# Substitutions in a nanobody against an S9 peptidase domain

A phenylalanine on one of the target's helices stood out at this site, with three side chains of the starting nanobody gathered around it. The target was a peptidase S9 prolyl oligopeptidase catalytic domain-containing protein from the PVC group. All structures and binding changes described here came from computation, and none was measured in the lab.

Target sequence: MLDAQEAIKTARARAAEWKIDGKKVGIIGFSAGGHLAATAATHFTAETRPDFAILVYPVVTMSTGTHGGSKKNLLGPNPTDELANLFSNEKQVTKDTPPTFLAHALDDKPVPIENSRLFHQACQAKGVPSRLLELPNGGHGLNGYKGPSWDAWQKQSLEWLRELKITP

Starting nanobody: QVQLQESGGGLVQAGGSLRLSCAVSGITFSLSLMYWYRQAPGKQRELVAIIFPGGMTYYADSAKGRFTISRDNTKNTVYLQMDNLKPEDTAVYYCNAYSLIGRYWGQGTQVTVSS

Folding the sequences together gives this model.
């Protein structure tokens, strides 16, 4: 049974597991919850590794281009370079990072699209299957979870999972 | 309902050891980052240690070499082993989880290190 809509509904403010037919388990995350989802995709054991990741307007980096509020909340004041690098998800991508779909609006001001571009580029450099959907508008939150940009990432992420043979 | 319950605090002489535990329910523990923070009277809460879902750890400078964070995913429990305790380690110690559904705090456990 495909639980896509339930995972999306559960995850809107955070992150959630996305279970497919009892055999594939992905992770999906939005905004700051996208950072948690990307952390799970880059820091795992054999038992915890997600089969795929969906990152929607995610916070990713804790370096140049970061969302300052997220960095302060997550790392505190004056984090060491070591801590910042561990929490900069683009710097933690390996060849074993699961296939990752990203979506981001070009006009997202609180969380610049560079967050998604950095992660996508890191995946490409490591040979990890990855797709980045750059949406023409919608800002952060994609017009409050509705409209063309909101619908497009859902449709295209499902199409991408089918292309990878993760879903029928 | 999400619950984080710390235990293992108490009074100990300088140079002694304590092991803190934090039992967790209501979240997917194995996918969560687990933190220990502490707060001394009149001071801001400060990070002590982090353990990632994959087992990687991070320690604040004040904890390095003396404290060890660990987790047992079968018991949904995170631990902080504190060795060679000093009076400046006196604080309320808080467990914190960064989980898929949110960030949650325990109520804290008092650690008091006498000189």
């Amino acid at each position: 049974m495909l639980d896509a809509q339930e995972a999306i509904k559960t995850a809107r403010a955070r992150a959630a597991e996305w279970k497919i037919d009892g055999k594939k388990v992905g992770i999906i995350g939005f905004s700051a919850g996208g950072h948690l989802a990307a952390t799970a995709a880059t820091h795992f054991t054999a038992e915890t590794r997600p089969d795929f990741a969906i990152l929607v307007y995610p916070v990713v980096t804790m370096s140049t281009g970061t969302h300052g509020g997220s960095k302060k909340n997550l790392l505190g004041p004056n984090p060491t370079d070591e801590l910042a690098n561990l929490f900069s998800n683009e710097k933690q991508v390996t060849k074993d990072t699961p296939p990752t779909f990203l979506a981001h609006a070009l006009d997202d001001k609180p969380v610049p699209i560079e967050n998604s571009r950095l992660f996508h580029q890191a995946c490409q450099a490591k040979g990890v299957p990855s797709r980045l959907l750059e949406l023409p508008n919608g800002g952060h939150g994609l017009n409050g979870y509705k409209g063309p940009s909101w619908d497009a990432w859902q449709k295209q992420s499902l199409e991408w999972l089918r292309e990878l043979k993760i879903t029928p | 309902q999400v619950q984080l319950q710390e235990s293992g605090g108490g009074l100990v002489q300088a140079g002694g050891s304590l092991r803190l535990s934090c039992a967790v329910s209501g979240i997917t523990f194995s996918l969560s980052l687990m933190y220990w923070y502490r707060q001394a009277p009149g001071k801001q809460r400060e990070l002590v240690a982090i353990i990632f879902p994959g087992g990687m750890t991070y320690y604040a400078d004040s904890a390095k070499g003396r404290f060890t964070i660990s987790r047992d995913n079968t018991k949904n429990t995170v631990y902080l082993q504190m060795d060679n305790l000093k009076p400046e380690d006196t604080a309320v110690y808080y467990c914190n989880a960064y989980s898929l559904i949110g960030r949650y705090w325990g109520q804290g456990t008092q650690v008091t290190v006498s000189s």

Residues are numbered sequentially along each chain, without an antibody numbering scheme. Every substitution was in the nanobody, and each mutant was compared with the baseline, the best design up to that point.

## CDR1 beside target E17 and T48

T28R/L31T left predicted affinity about the same, so the baseline stayed. R28 formed a salt bridge with target E17, which T28 had only grazed, but also came near the like charge of target K19. T31 gave up the leucine's packing against target E17 and T48, and binder Y98 lost its hydrogen bond to the backbone of target A32. Gains and losses may have cancelled.

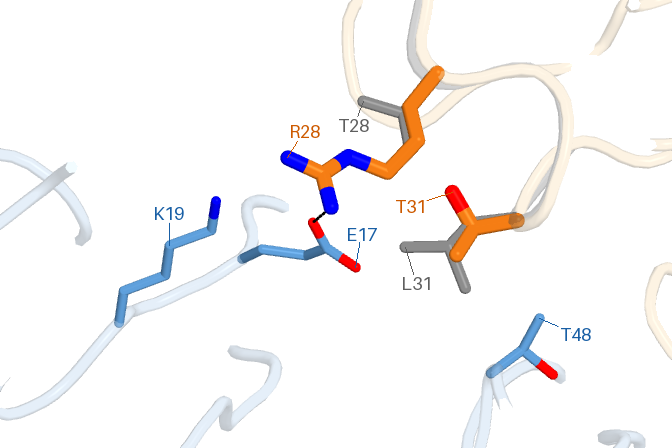
T28R/L31T near target E17, K19 and T48, with old side chains in gray, new ones in orange and target residues in blue. Throughout, dashed lines are the polar contacts of just the one model drawn; the description keeps to bonds found in a majority of the models.

S30Q was predicted to improve binding and became the baseline. The serine in this CDR1 position had hardly reached target T48, whereas glutamine packed against it. The longer side chain probably bridged a gap while staying polar enough for the rim of an interface.

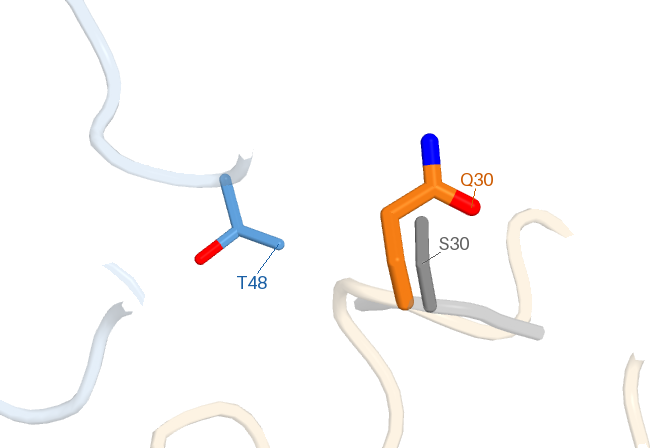
S30Q beside target T48.

## CDR2 and CDR3 against the helices

F52V/Y98W was strongly disfavored by the calculation. In CDR2, F52 had lain against target T39, H43, L86 and the phenylalanine F87. In CDR3, Y98 had packed on target L36 and L74 and hydrogen-bonded to the A32 backbone. The mutant could not be placed reliably on the target. Valine has much less surface than phenylalanine, and tryptophan is bulkier than tyrosine and lacks its hydroxyl, so either could have been responsible.

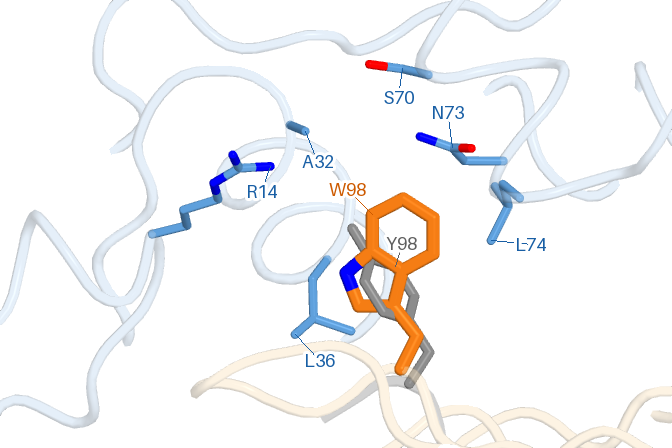
Y98W with target residues including A32, L36 and L74.

Y98R/G102L was predicted to bind far more weakly, with no dependable binding geometry. Arginine put a charge where the tyrosine ring had met two target leucines. G102 had made no lasting contact, but leucine there could have restricted the shape of CDR3. The two effects could not be separated.

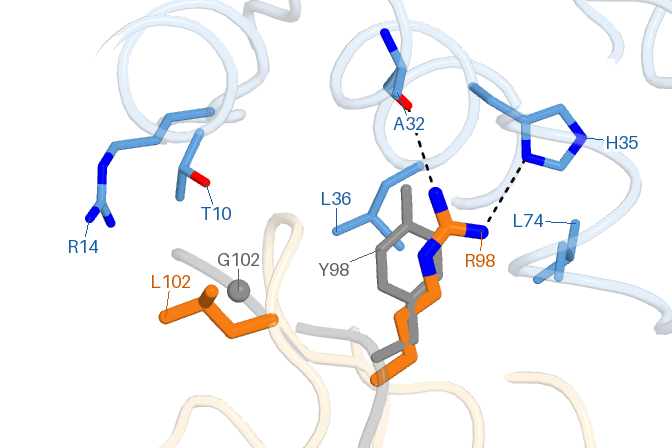
Y98R/G102L near target R14, A32, L36 and L74.

With P53Y, predicted affinity decreased sharply, and the position of the nanobody became uncertain. The CDR2 proline had only brushed target T39, H43 and T45. Since this substitution came alone, the position clearly mattered to the calculation despite its light contacts. Tyrosine may have been too large, or the loop may have needed proline's rigidity.

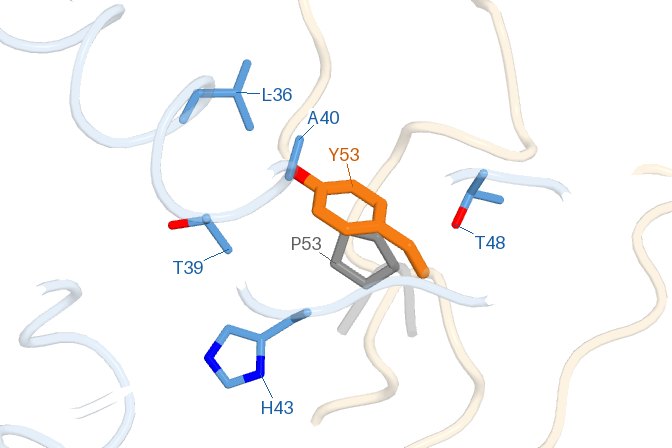
P53Y near target T39, A40 and H43.

## CDR1 and CDR3 across the strands and helices

L31Y/S99R was far inferior by the score and gave no trustworthy pose. Binder L31 had rested on target E17, while S99 in CDR3 had just reached target L36. Both side chains grew, and one placed a charge near a leucine, so the result said little about either position alone.

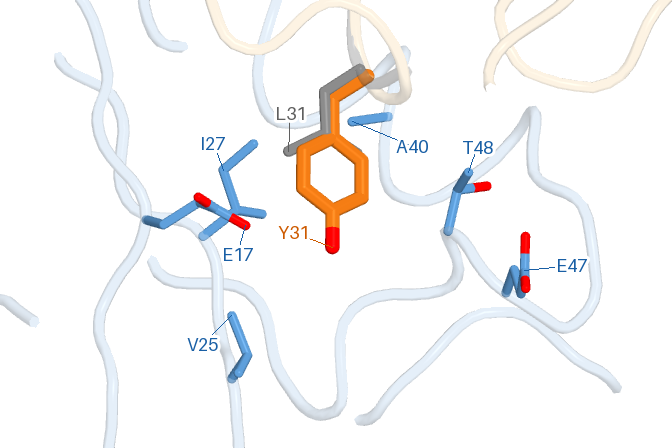
L31Y, laid onto the earlier design's pose, near target E17, V25, I27 and T48.

L100I was predicted to impair binding. Leucine had packed on target A15, A16 and L36, and its backbone had hydrogen-bonded to the backbone of A15. Isoleucine kept the packing on A15 and L36 but lost both A16 and the hydrogen bond. Branching closer to the main chain plausibly disturbed the fit against this target strand.

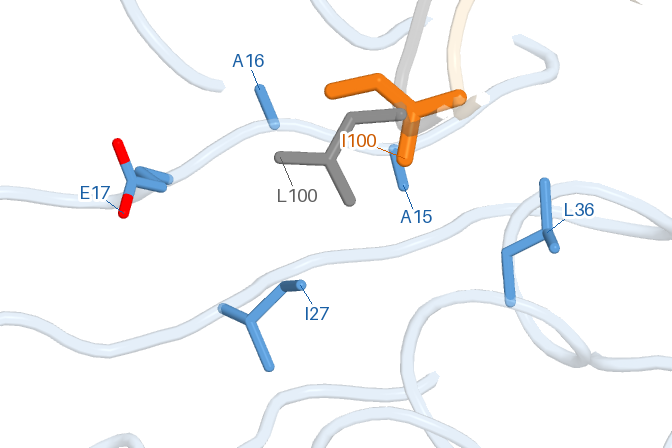
L100I beside target A15, A16 and L36.

Y35N brought a large decrease in predicted affinity, and no convincing complex emerged. This CDR1 tyrosine had made only glancing contact with target L74 and F87, which hardly explained so large an effect. Its ring may have shielded those hydrophobic residues or supported neighbouring binder side chains in a way that a small amide could not.

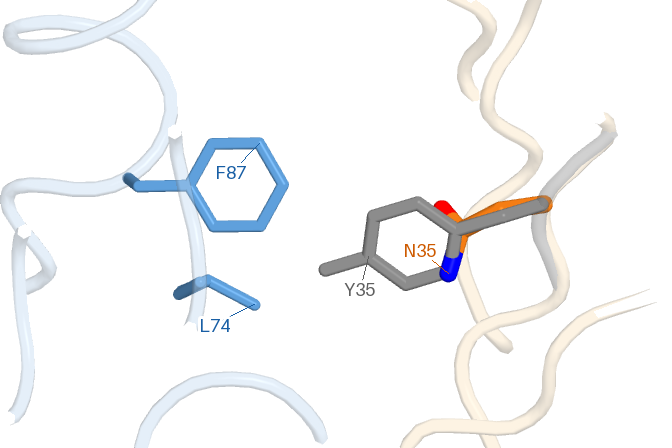
Y35N near target L74 and F87.

L31W was favored by the calculation and joined S30Q in the baseline. Where leucine had packed only on target E17, tryptophan also reached V25, I27, A40 and P50 and hydrogen-bonded to the backbone of T48. Binder L33 gained packing on target L36, and binder P53 on target T39. The indole seemed well suited to this spot, offering a broad face to the nonpolar side chains and an NH that can donate a hydrogen bond.

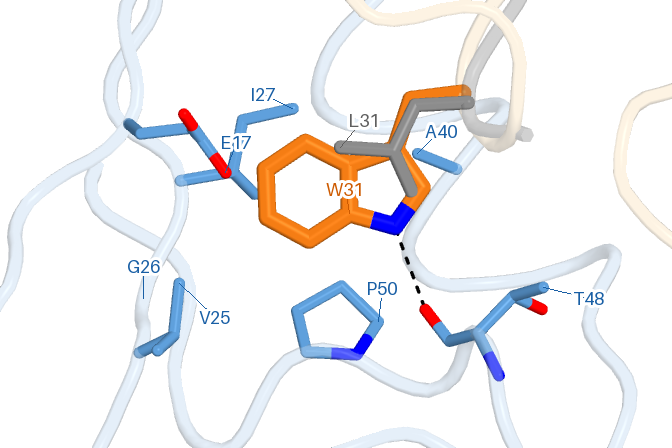
L31W among target E17, V25, I27, A40, T48 and P50.

## CDR3 between target R14 and N73

S99G/I101R increased predicted affinity, and both substitutions were carried forward. Position 99 stayed in marginal contact with target L36. The backbone of I101 had hydrogen-bonded to target R14, whereas R101 scarcely met that residue, and binder L33 and L100 both lost their packing on L36. These contacts did not explain the gain. Glycine may have relaxed the loop, or arginine may have suited an exposed position, but neither was tested alone.

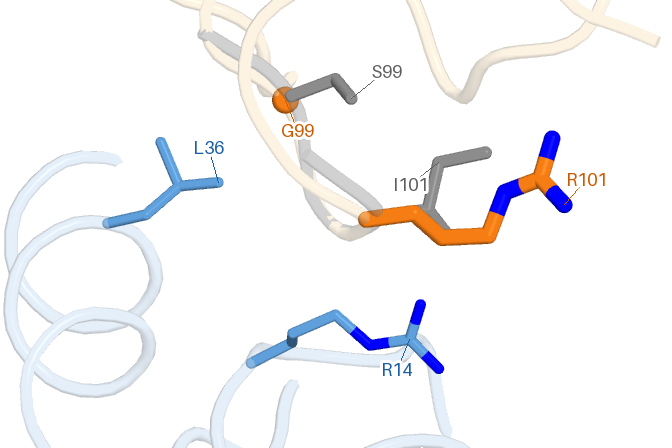
S99G/I101R near target R14 and L36.

L100G/R103E was predicted to weaken binding severely. L100 had provided the backbone hydrogen bond to target A15 and packing on A15, A16 and I27, while R103 had hydrogen-bonded to the backbone of target N73. Neither replacement held a steady contact, and binder Y98 lost its bond to target A32.

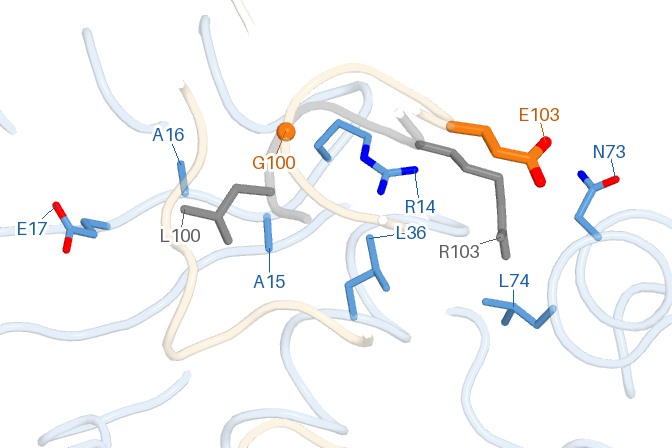
L100G/R103E with target A15, A16, N73 and L74.

R103E alone made little difference to predicted binding and was not kept. Glutamate merely skimmed target N73, and the bond from binder Y98 to target A32 disappeared again, while binder L33 regained packing on target L36. Those two hydrogen bonds therefore looked dispensable here. The comparison pointed to L100G as the main cause of the preceding loss, perhaps worsened by the pairing.

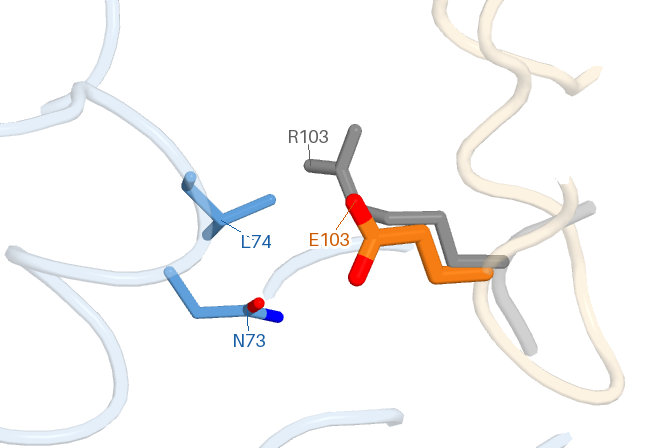
R103E beside target N73 and L74.

R103H was heavily disfavored by the calculation. Histidine preserved the hydrogen bond to the backbone of target N73, and the only contact lost was between binder L100 and target I27. That small change did not account for the result. Given the tolerance of glutamate, neither positive charge nor the N73 bond could explain the preferences at this position.

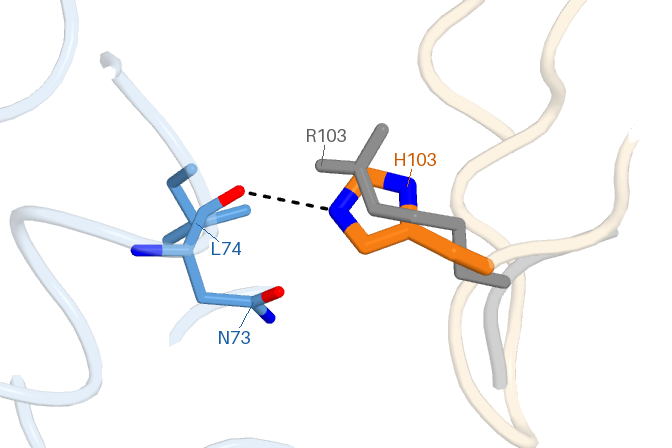
R103H beside target N73 and L74.

## Around target H43 and T48

F52P/G54D was predicted to bind much more weakly, and the nanobody had no well-defined placement. Proline removed the aromatic ring that had covered target T39, H43, L86 and F87, and put two prolines in a row in CDR2. G54 had formed a main-chain hydrogen bond with the backbone of target H43, possibly in a conformation less accessible to aspartate. Either substitution could have upset the loop.

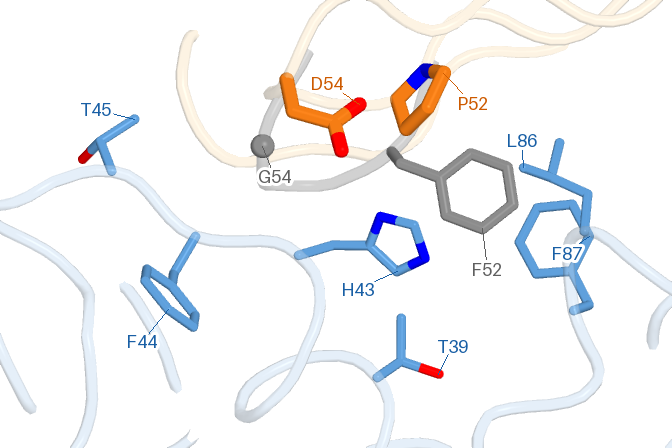
F52P/G54D near target T39, H43, L86 and F87.

For W31N, predicted affinity fell steeply. Asparagine hydrogen-bonded to target E17 but gave up all of the tryptophan's packing and its bond to T48. Binder L100 regained target L36, but other contacts vanished: binder Y35 with the backbone of target L74, P53 with target T39, and G54 with target H43. Tryptophan had apparently helped seat the neighbouring loops too. Threonine had been tolerated here alongside T28R, but that comparison was with leucine, which had far less contact to lose.

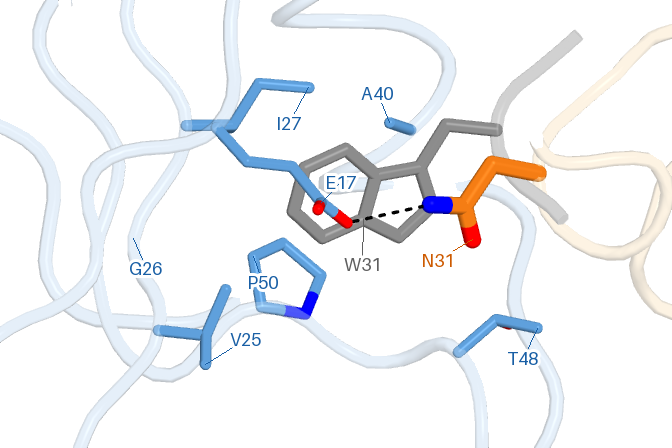
W31N among target E17, V25, I27, A40, T48 and P50.

## What the target wants from a binder

The best design overall carried S30Q/L31W/S99G/I101R. It was predicted to bind far more tightly than the starting nanobody, although the modelled interface was only moderately confident.

Final nanobody: QVQLQESGGGLVQAGGSLRLSCAVSGITFQWSLMYWYRQAPGKQRELVAIIFPGGMTYYADSAKGRFTISRDNTKNTVYLQMDNLKPEDTAVYYCNAYGLRGRYWGQGTQVTVSS

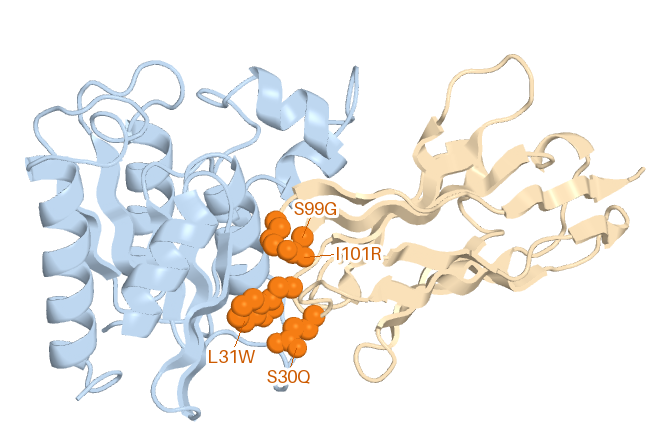
The final complex, with the target in pale blue, the nanobody in pale orange and side chains that differ from the start as orange spheres.

The predictions favored tryptophan at binder position 31, spanning target E17, V25, I27, A40 and P50, with glutamine at 30 reaching target T48. They preferred leucine at 100 against the target's A15–A16 strand, and supported keeping proline at 53 and tyrosine at 35. G99 and R101 were favored as a pair.

The rest of the modelled interface was largely hydrophobic and aromatic. Binder L33, I50 and F52 surrounded target F87, M56 lay on target H43 and L86, Y58 met target T80, E82, L83 and L86, and Y98 covered target L36 and L74. Keeping F52, G54 and Y98 looked prudent, though they were changed only in double mutants. Positions 33, 50, 56 and 58 were never varied.

The calculations argued against asparagine at 31 or 35, tyrosine at 53, isoleucine or glycine at 100, and histidine at 103, where arginine and glutamate were both acceptable. Trading packed surface for a single polar contact brought no predicted gain.